Target, sporulation initiation phosphotransferase F from Burkholderiaceae: MTKRVLIADDDDDALSCLANLLTGLGHQVAQASSGVQALDVARQFAPEVVILDLGMSPMDGLSAARALRALPEGPAMLLVALTGWGQPQHHAMTQEAGFDIHLVKPVSIDQLGFILSMTQP

Starting nanobody, numbered sequentially along the chain: QVQLVESGGGLVQPRGSLRLSCAASGFTHPIDVSSWYRQAPGKEREMVSTIRISRDRTNYSDSVKGRFTISRDNAKNTVYLHMNSLKPEDTAVYYCNAFDTVRLPWGQGTQVTVSS

Backbone model:
Amino acid sequence: MTKRVLIADDDDDALSCLANLLTGLGHQVAQASSGVQALDVARQFAPEVVILDLGMSPMDGLSAARALRALPEGPAMLLVALTGWGQPQHHAMTQEAGFDIHLVKPVSIDQLGFILSMTQP
Amino acid sequence: QVQLVESGGGLVQPRGSLRLSCAASGFTHPIDVSSWYRQAPGKEREMVSTIRISRDRTNYSDSVKGRFTISRDNAKNTVYLHMNSLKPEDTAVYYCNAFDTVRLPWGQGTQVTVSS
Repeated sequence: MTKRVLIADDDDDALSCLANLLTGLGHQVAQASSGVQALDVARQFAPEVVILDLGMSPMDGLSAARALRALPEGPAMLLVALTGWGQPQHHAMTQEAGFDIHLVKPVSIDQLGFILSMTQP
Repeated sequence: QVQLVESGGGLVQPRGSLRLSCAASGFTHPIDVSSWYRQAPGKEREMVSTIRISRDRTNYSDSVKGRFTISRDNAKNTVYLHMNSLKPEDTAVYYCNAFDTVRLPWGQGTQVTVSS
């Protein structure tokens, strides 16, 4: 069950690692190095799932999420915030920006498999 | 400390109805997603339904669309699966899970058997 997954992180090593993991799970992966690039890629790639790492640029990630939700396909996208934030009060901030899921690093294969299995066109 | 307890399974006739419950306790983070899965003998566990809590958005597998409804009661911290028009192929152990940003715990499962 292949999904179109867009991942965004300005850490090249983290981006490559997550891309390899998702490709190993059988998914089609597009990569972006910033929130701005993520929005550009999303318009062409039409992702079903978008994972935005907020650890290095949370304002860029929050703004990207709002912009993604504004796309015609945006309401159906699964938006995932990947961050080092573990406190419940930070969860509200990502929810208000339009994220569905809040993942605290480190992320396991089981968590990714679950998240990707719940998406429907 | 984190627990999910399913209930409401049983034996039912074809075209009958059941309501499954999944009661959650001990969660210290908000739950992002709750789901129902099922596993028939000799088959892999498959998704039945999900609910994205913050947006109240539901998804269903094609095999249950129009027959099953997932819902939640925040006051009781409980998620339901309303199953209507049951068929023998719906016979399985039904599991719930919840994702709270950190963990993905599963319940113990509840047996649903639809007689032929």

All structures here are predicted, and every effect on binding is judged from the modelled interface rather than measured.

## Mutant 1: V33S

The binder's V33, in CDR1, packs against target I101, F114 and M118. With serine there, the mutant ranks lower than the starting design and has no reliable pose. A small polar side chain is probably a poor partner for this hydrophobic cluster.

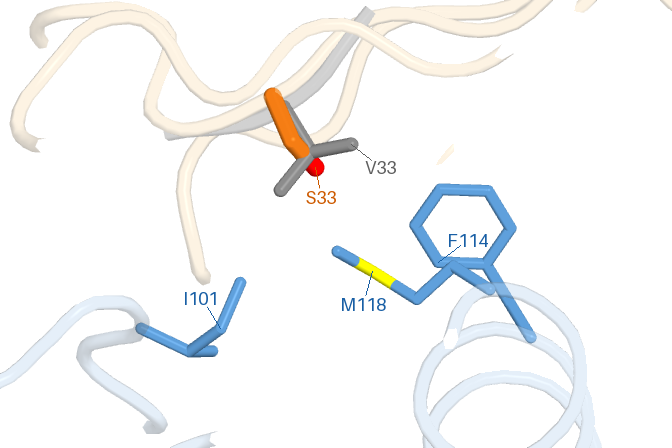
V33S overlaid on the earlier pose, with the old side chain gray, the new one orange, and target I101, F114 and M118 blue. In every panel, a dashed line is a polar contact in that particular model; the description keeps to bonds found in a majority of the models.

## Mutant 2: H29L

H29, also in CDR1, hydrogen-bonds to the backbone of target G86. Computed binding goes down with leucine. The pose is uncertain, but leucine's side chain cannot form that bond, which may explain the loss.

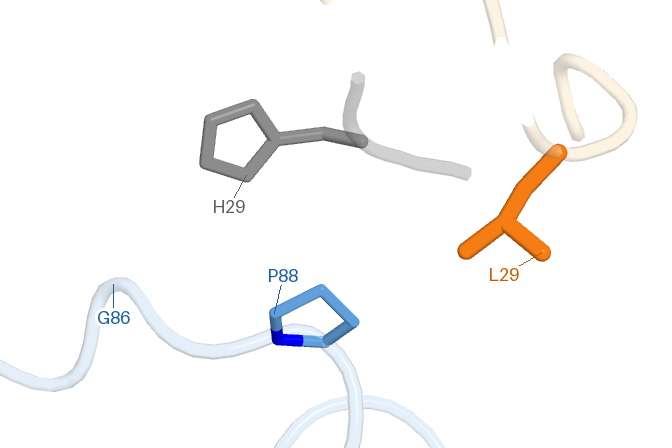
H29L overlaid on the earlier pose, near target G86 and P88.

## Mutant 3: L104F

In CDR3, L104 rests against target F114. The phenylalanine mutant underperforms in silico and cannot be placed with confidence. A rigid ring may fit here less well than leucine.

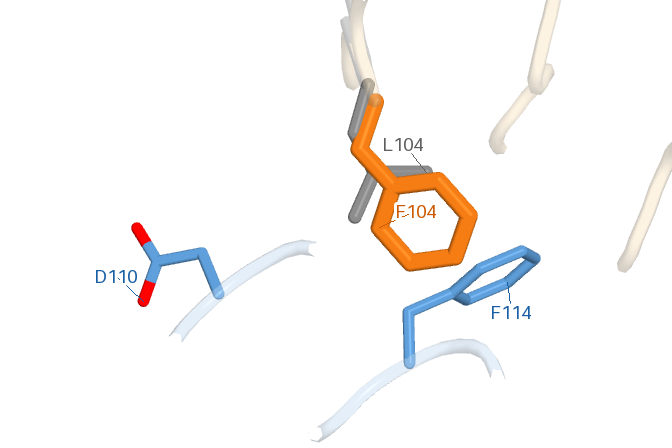
L104F overlaid on the earlier pose, near target D110 and F114.

## Mutant 4: R55I

R55, in CDR2, forms a salt bridge with target D100 and a hydrogen bond to the P75 backbone, while lying against the like-charged R69. Isoleucine is predicted to be harmful. No dependable pose emerges, but arginine's polar bonds seem to outweigh the repulsion.

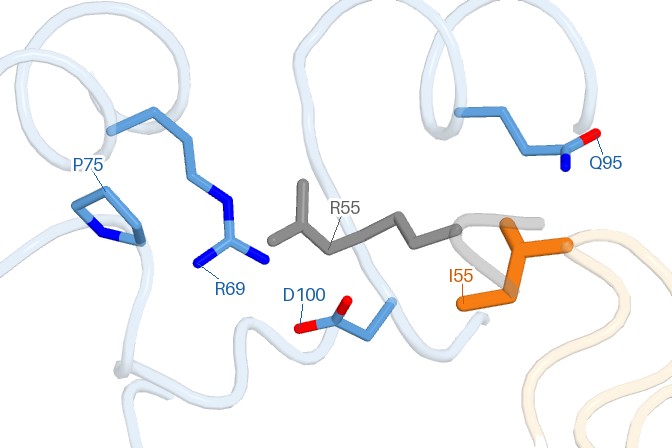
R55I with target R69, P75, Q95 and D100.

## Mutant 5: R52L

R52, another CDR2 arginine, packs against target L78 and D100 and forms a salt bridge with the latter. The leucine mutant ranks far higher and becomes the running best. L52 touches both residues without the salt bridge. The site likely favors a compact hydrophobic group beside L78, especially as the binder's R55 can already pair with the aspartate.

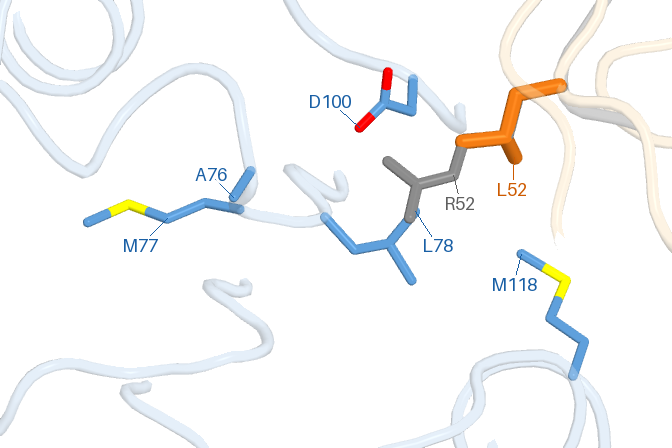
R52L with target L78, D100 and M118.

## Mutant 6: L52N

Asparagine replaces the leucine lying against target L78 and D100. Computed binding drops sharply. N52 loses L78 and only grazes D100, and the binder's T50 no longer packs on target M118. Since the two side chains are similar in size, polarity is the likely problem.

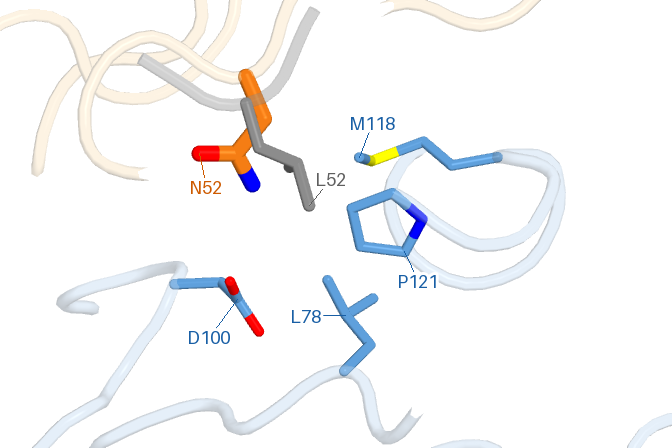
L52N with target L78, D100 and M118.

## Mutant 7: V102T

The binder's V102, in CDR3, hydrogen-bonds through its backbone to target Q111. Threonine is predicted to be harmless, ranking about level, and is not carried forward. It keeps that bond and adds contact with target V104. A backbone interaction plausibly tolerates a side chain of similar shape.

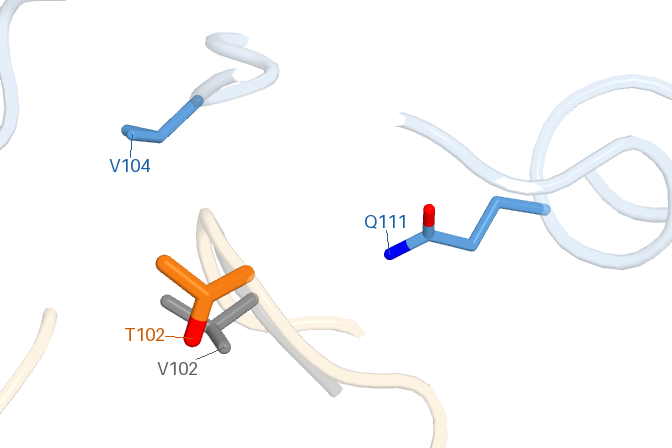
V102T with target V104 and Q111.

## Mutant 8: R103G

R103, in CDR3, has no consistent contact with the target. The glycine mutant outperforms the running best in silico and replaces it. G103 only brushes target Q111, but in CDR2, S54 gains a hydrogen bond to target D100 and R55 gains one to the M77 backbone. Removing an idle, bulky side chain may let the binder settle better.

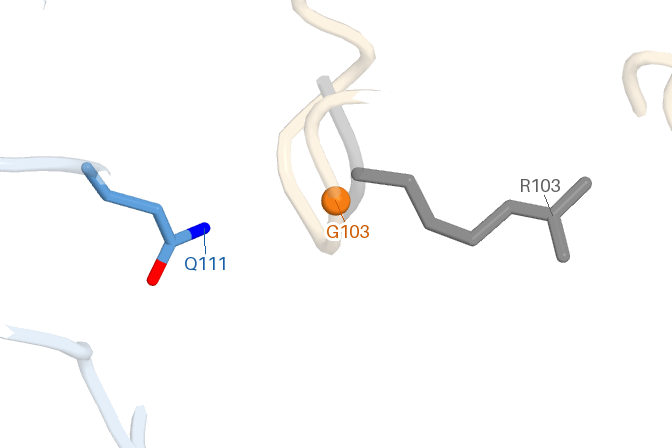
R103G with target Q111.

## Mutant 9: H29F

The binder's H29 still hydrogen-bonds to the backbone of target G86. With phenylalanine, the design ranks lower. F29 packs against G86 but, like leucine, cannot make the bond, and the packing apparently does not compensate.

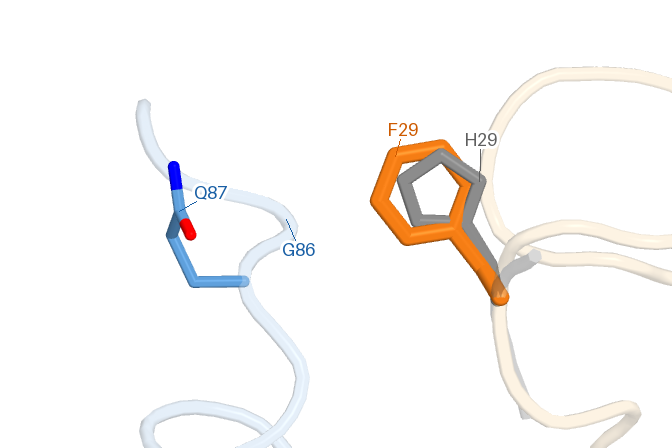
H29F with target G86 and Q87.

## Mutant 10: P30H, T50Y and R55W

P30, in CDR1, packs on target H91, while T50, in CDR2, grazes M118. R55 bonds to target D100 and the P75 and M77 backbones. Together the substitutions are predicted to be very harmful. H30 has no steady contact, Y50 packs on M118, and W55 trades the polar bonds for contact with target G98. The binder's R57 takes over the salt bridge. Losing R55 may contribute, as in mutant 4, but the effects cannot be separated.

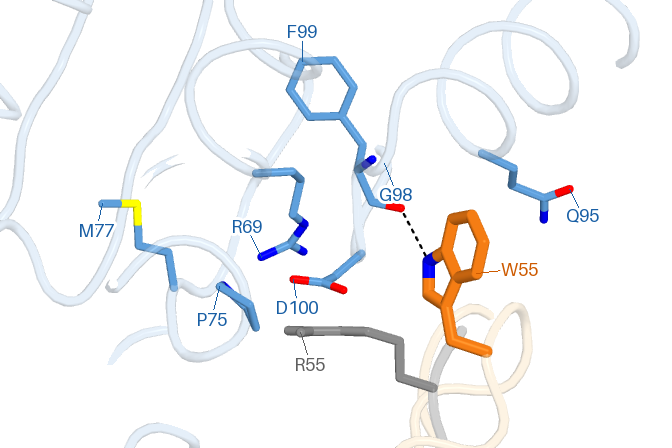
R55W with target R69, P75, M77, G98 and D100.

## Mutant 11: H29F, F99L and T101R

H29 bonds to the target's G86 backbone. In CDR3, F99 packs against target I101, L103, Q111, F114 and I115, while T101 touches H102 and pairs backbone to backbone with V104. Computed binding goes up, and all three substitutions enter the running best.

L99 keeps the same partners. R101 keeps the backbone pairing and hydrogen-bonds to the G86 backbone, while F29 spreads over target G86, Q87, P88, H91 and H102. H29F alone was unfavorable, so its effect may depend on its companions, or they may offset it. No single substitution can take the credit.

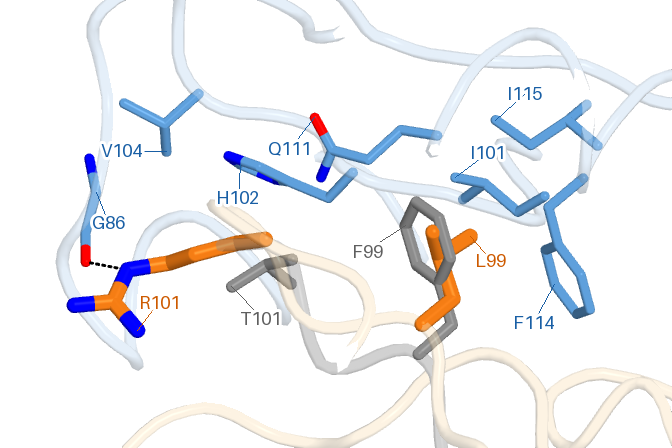
F99L and T101R with target G86, I101, V104, F114 and I115.

## Mutant 12: R57K, N59T and G103T

In CDR2, R57 skims target P75 and A76, while N59 bonds to the M118 backbone and packs on Q120. The backbone of the binder's G103 now bonds to target Q111. This combination underperforms in silico. K57 and T59 make no steady contacts, and T103 only grazes Q111. The lost hydrogen bonds are a plausible cause, though no substitution is isolated.

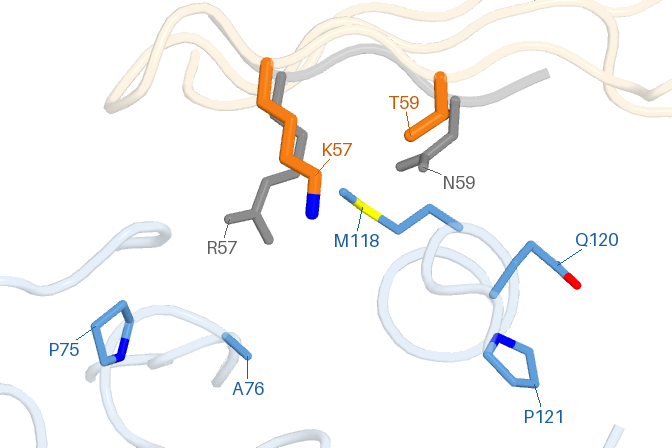
R57K and N59T with target P75, A76, M118 and Q120.

## Mutant 13: L52F

L52 now contacts target M118 as well as L78 and D100. Phenylalanine ranks lower. The ring keeps these partners and reaches target I101, but the binder's S54 loses its hydrogen bond to D100, and R55 loses its bonds to the P75 and M77 backbones. The extra bulk probably displaces its neighbors in CDR2.

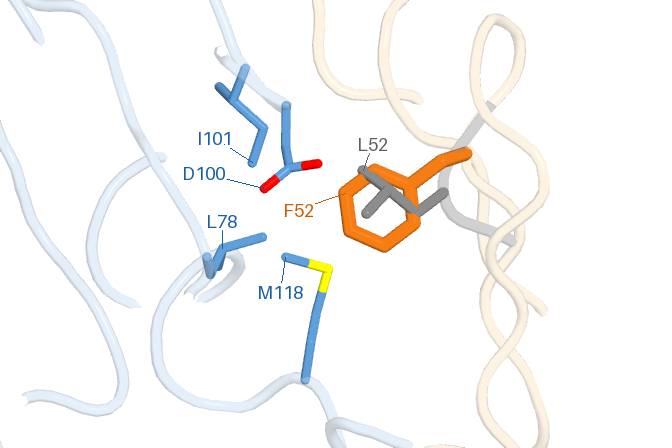
L52F with target L78, D100, I101 and M118.

## Mutant 14: R101E

The binder's R101 bonds to the target's G86 backbone and pairs with the V104 backbone. Glutamate is predicted to be helpful, giving a new running best. E101 keeps the pairing and lies along target H102, L103 and V104. The binder's T50 gains a bond to the M118 backbone, while F29 leaves the G86 loop. No salt bridge appears, so a better fit along the target strand is a likelier explanation than charge pairing.

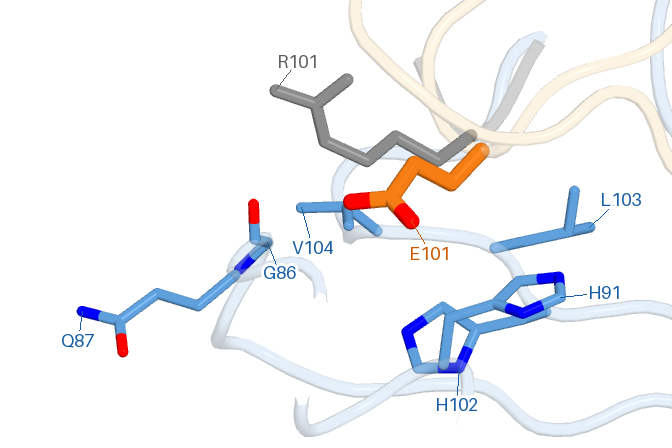
R101E with target G86, H102, L103 and V104.

## Mutant 15: L52D

Aspartate takes the place of L52 among target L78, D100 and M118. The mutant ranks far lower, with no trustworthy pose. It presumably both removes hydrophobic packing and sets a negative charge beside the target's D100.

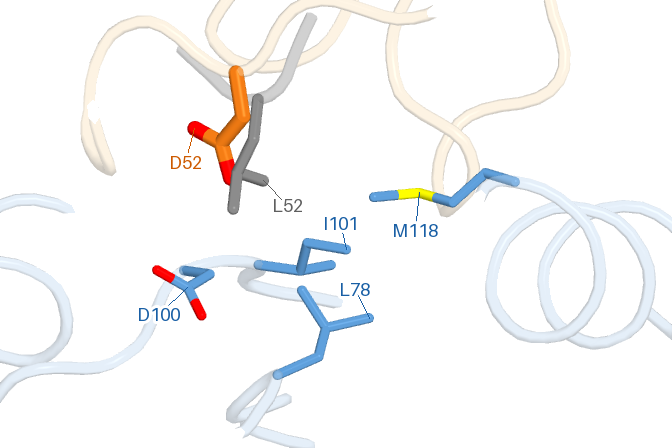
L52D overlaid on the earlier pose, near target L78, D100 and M118.

## Mutant 16: L104Q

The binder's L104 packs against target F114. With glutamine, computed binding goes down. Q104 still touches F114, but the binder's N97 loses that contact and L99 loses target Q111. Given mutant 3, this position seems to favor both leucine's shape and its nonpolar character.

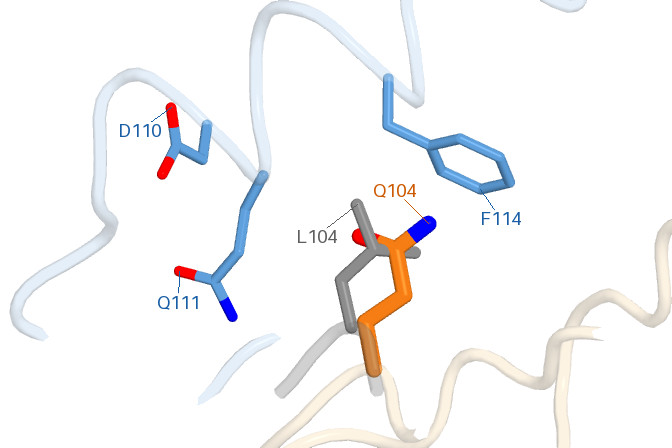
L104Q with target D110, Q111 and F114.

## Mutant 17: L52E

Glutamate, a longer acid, replaces L52 at its contact with target L78, D100 and M118. It underperforms badly in silico, and the pose is unresolved. The extra length apparently does not relieve the mismatch with a hydrophobic site bordered by an aspartate.

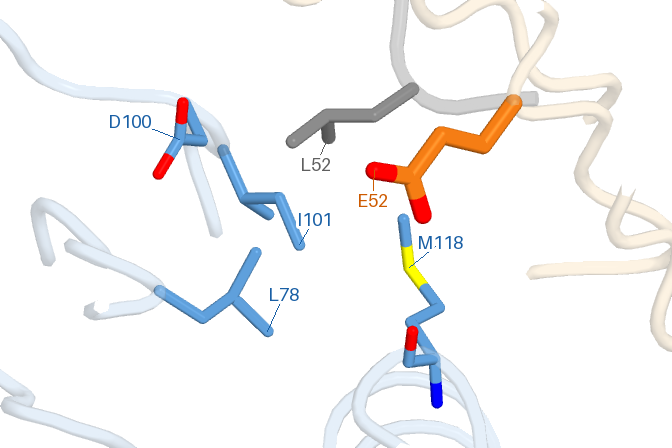
L52E with target L78, D100 and M118.

## Mutant 18: T50F, L52R and R57D

T50 packs on target M118 and bonds to its backbone, L52 contacts L78, D100 and M118, and R57 bonds to the P75 backbone. Computed binding falls steeply. The pose shifts: F50 touches M118 without the bond, R52 and D57 only skim the target, and the binder's P30 and D32 lose target H91. Reversing R52L probably contributes, although the other substitutions may too.

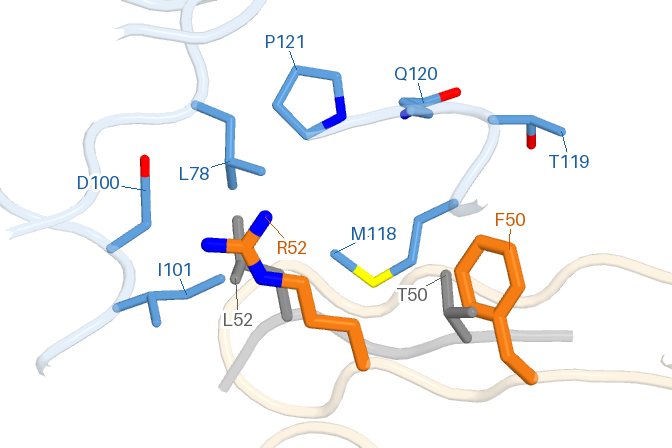
T50F and L52R with target L78, D100, M118 and P121.

## Mutant 19: D100E

The binder's own D100, in CDR3, hydrogen-bonds through its backbone to target Q111. Glutamate is predicted to be very harmful. E100 has no steady contact, and the binder's L99 and N97 lose target I101 and F114, respectively. Aspartate may help shape the loop, but the contacts do not fully explain so large an effect.

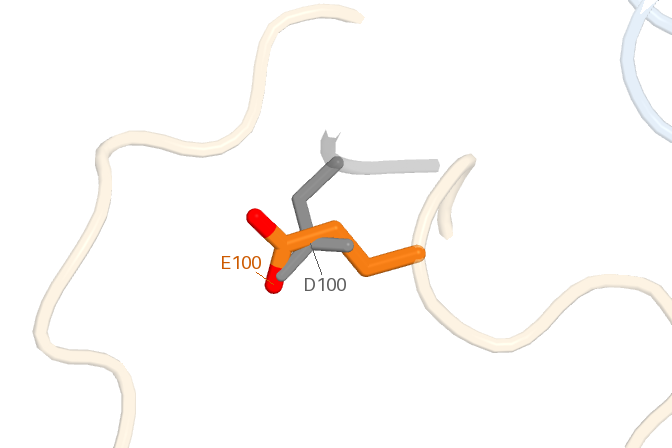
D100E with the old binder overlaid on the new pose and no target residue near enough to draw.

## What the predictions favor

The overall best is mutant 14, which carries H29F, R52L, F99L, T101E and R103G. It ranks far above the starting design and has a confidently predicted interface.

Final sequence: QVQLVESGGGLVQPRGSLRLSCAASGFTFPIDVSSWYRQAPGKEREMVSTILISRDRTNYSDSVKGRFTISRDNAKNTVYLHMNSLKPEDTAVYYCNALDEVGLPWGQGTQVTVSS

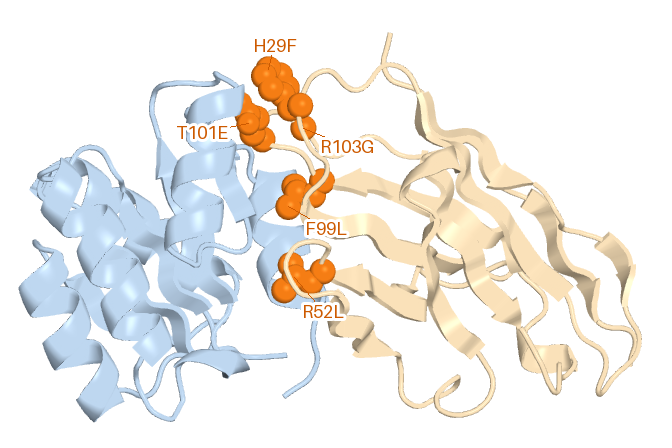
The final complex, with the target pale blue, the binder pale orange and the changed side chains as orange spheres.

The predictions favor nonpolar cover for the target's I101, F114, I115 and M118, supplied by the binder's V33, L99 and L104 with support from S35, Y37, T50 and N97. Binder position 52 shows the clearest preference: leucine beside target L78, ahead of aromatic, polar or charged alternatives.

Around this core, they favor arginine at binder position 55, for target D100 and nearby backbone, and keeping the hydrogen bonds of D32, S54, R57 and N59. In CDR3, they favor aspartate at 100, glutamate at 101 along the target's H102–V104 strand, and glycine at 103, with valine or threonine at 102.

The changes to avoid are polar substitutions at binder positions 33, 52 and 104, especially acids at 52, and rings at 52 or 104. Lengthening the binder's D100, or removing the H29 hydrogen bond with no accompanying change, is also predicted to weaken binding.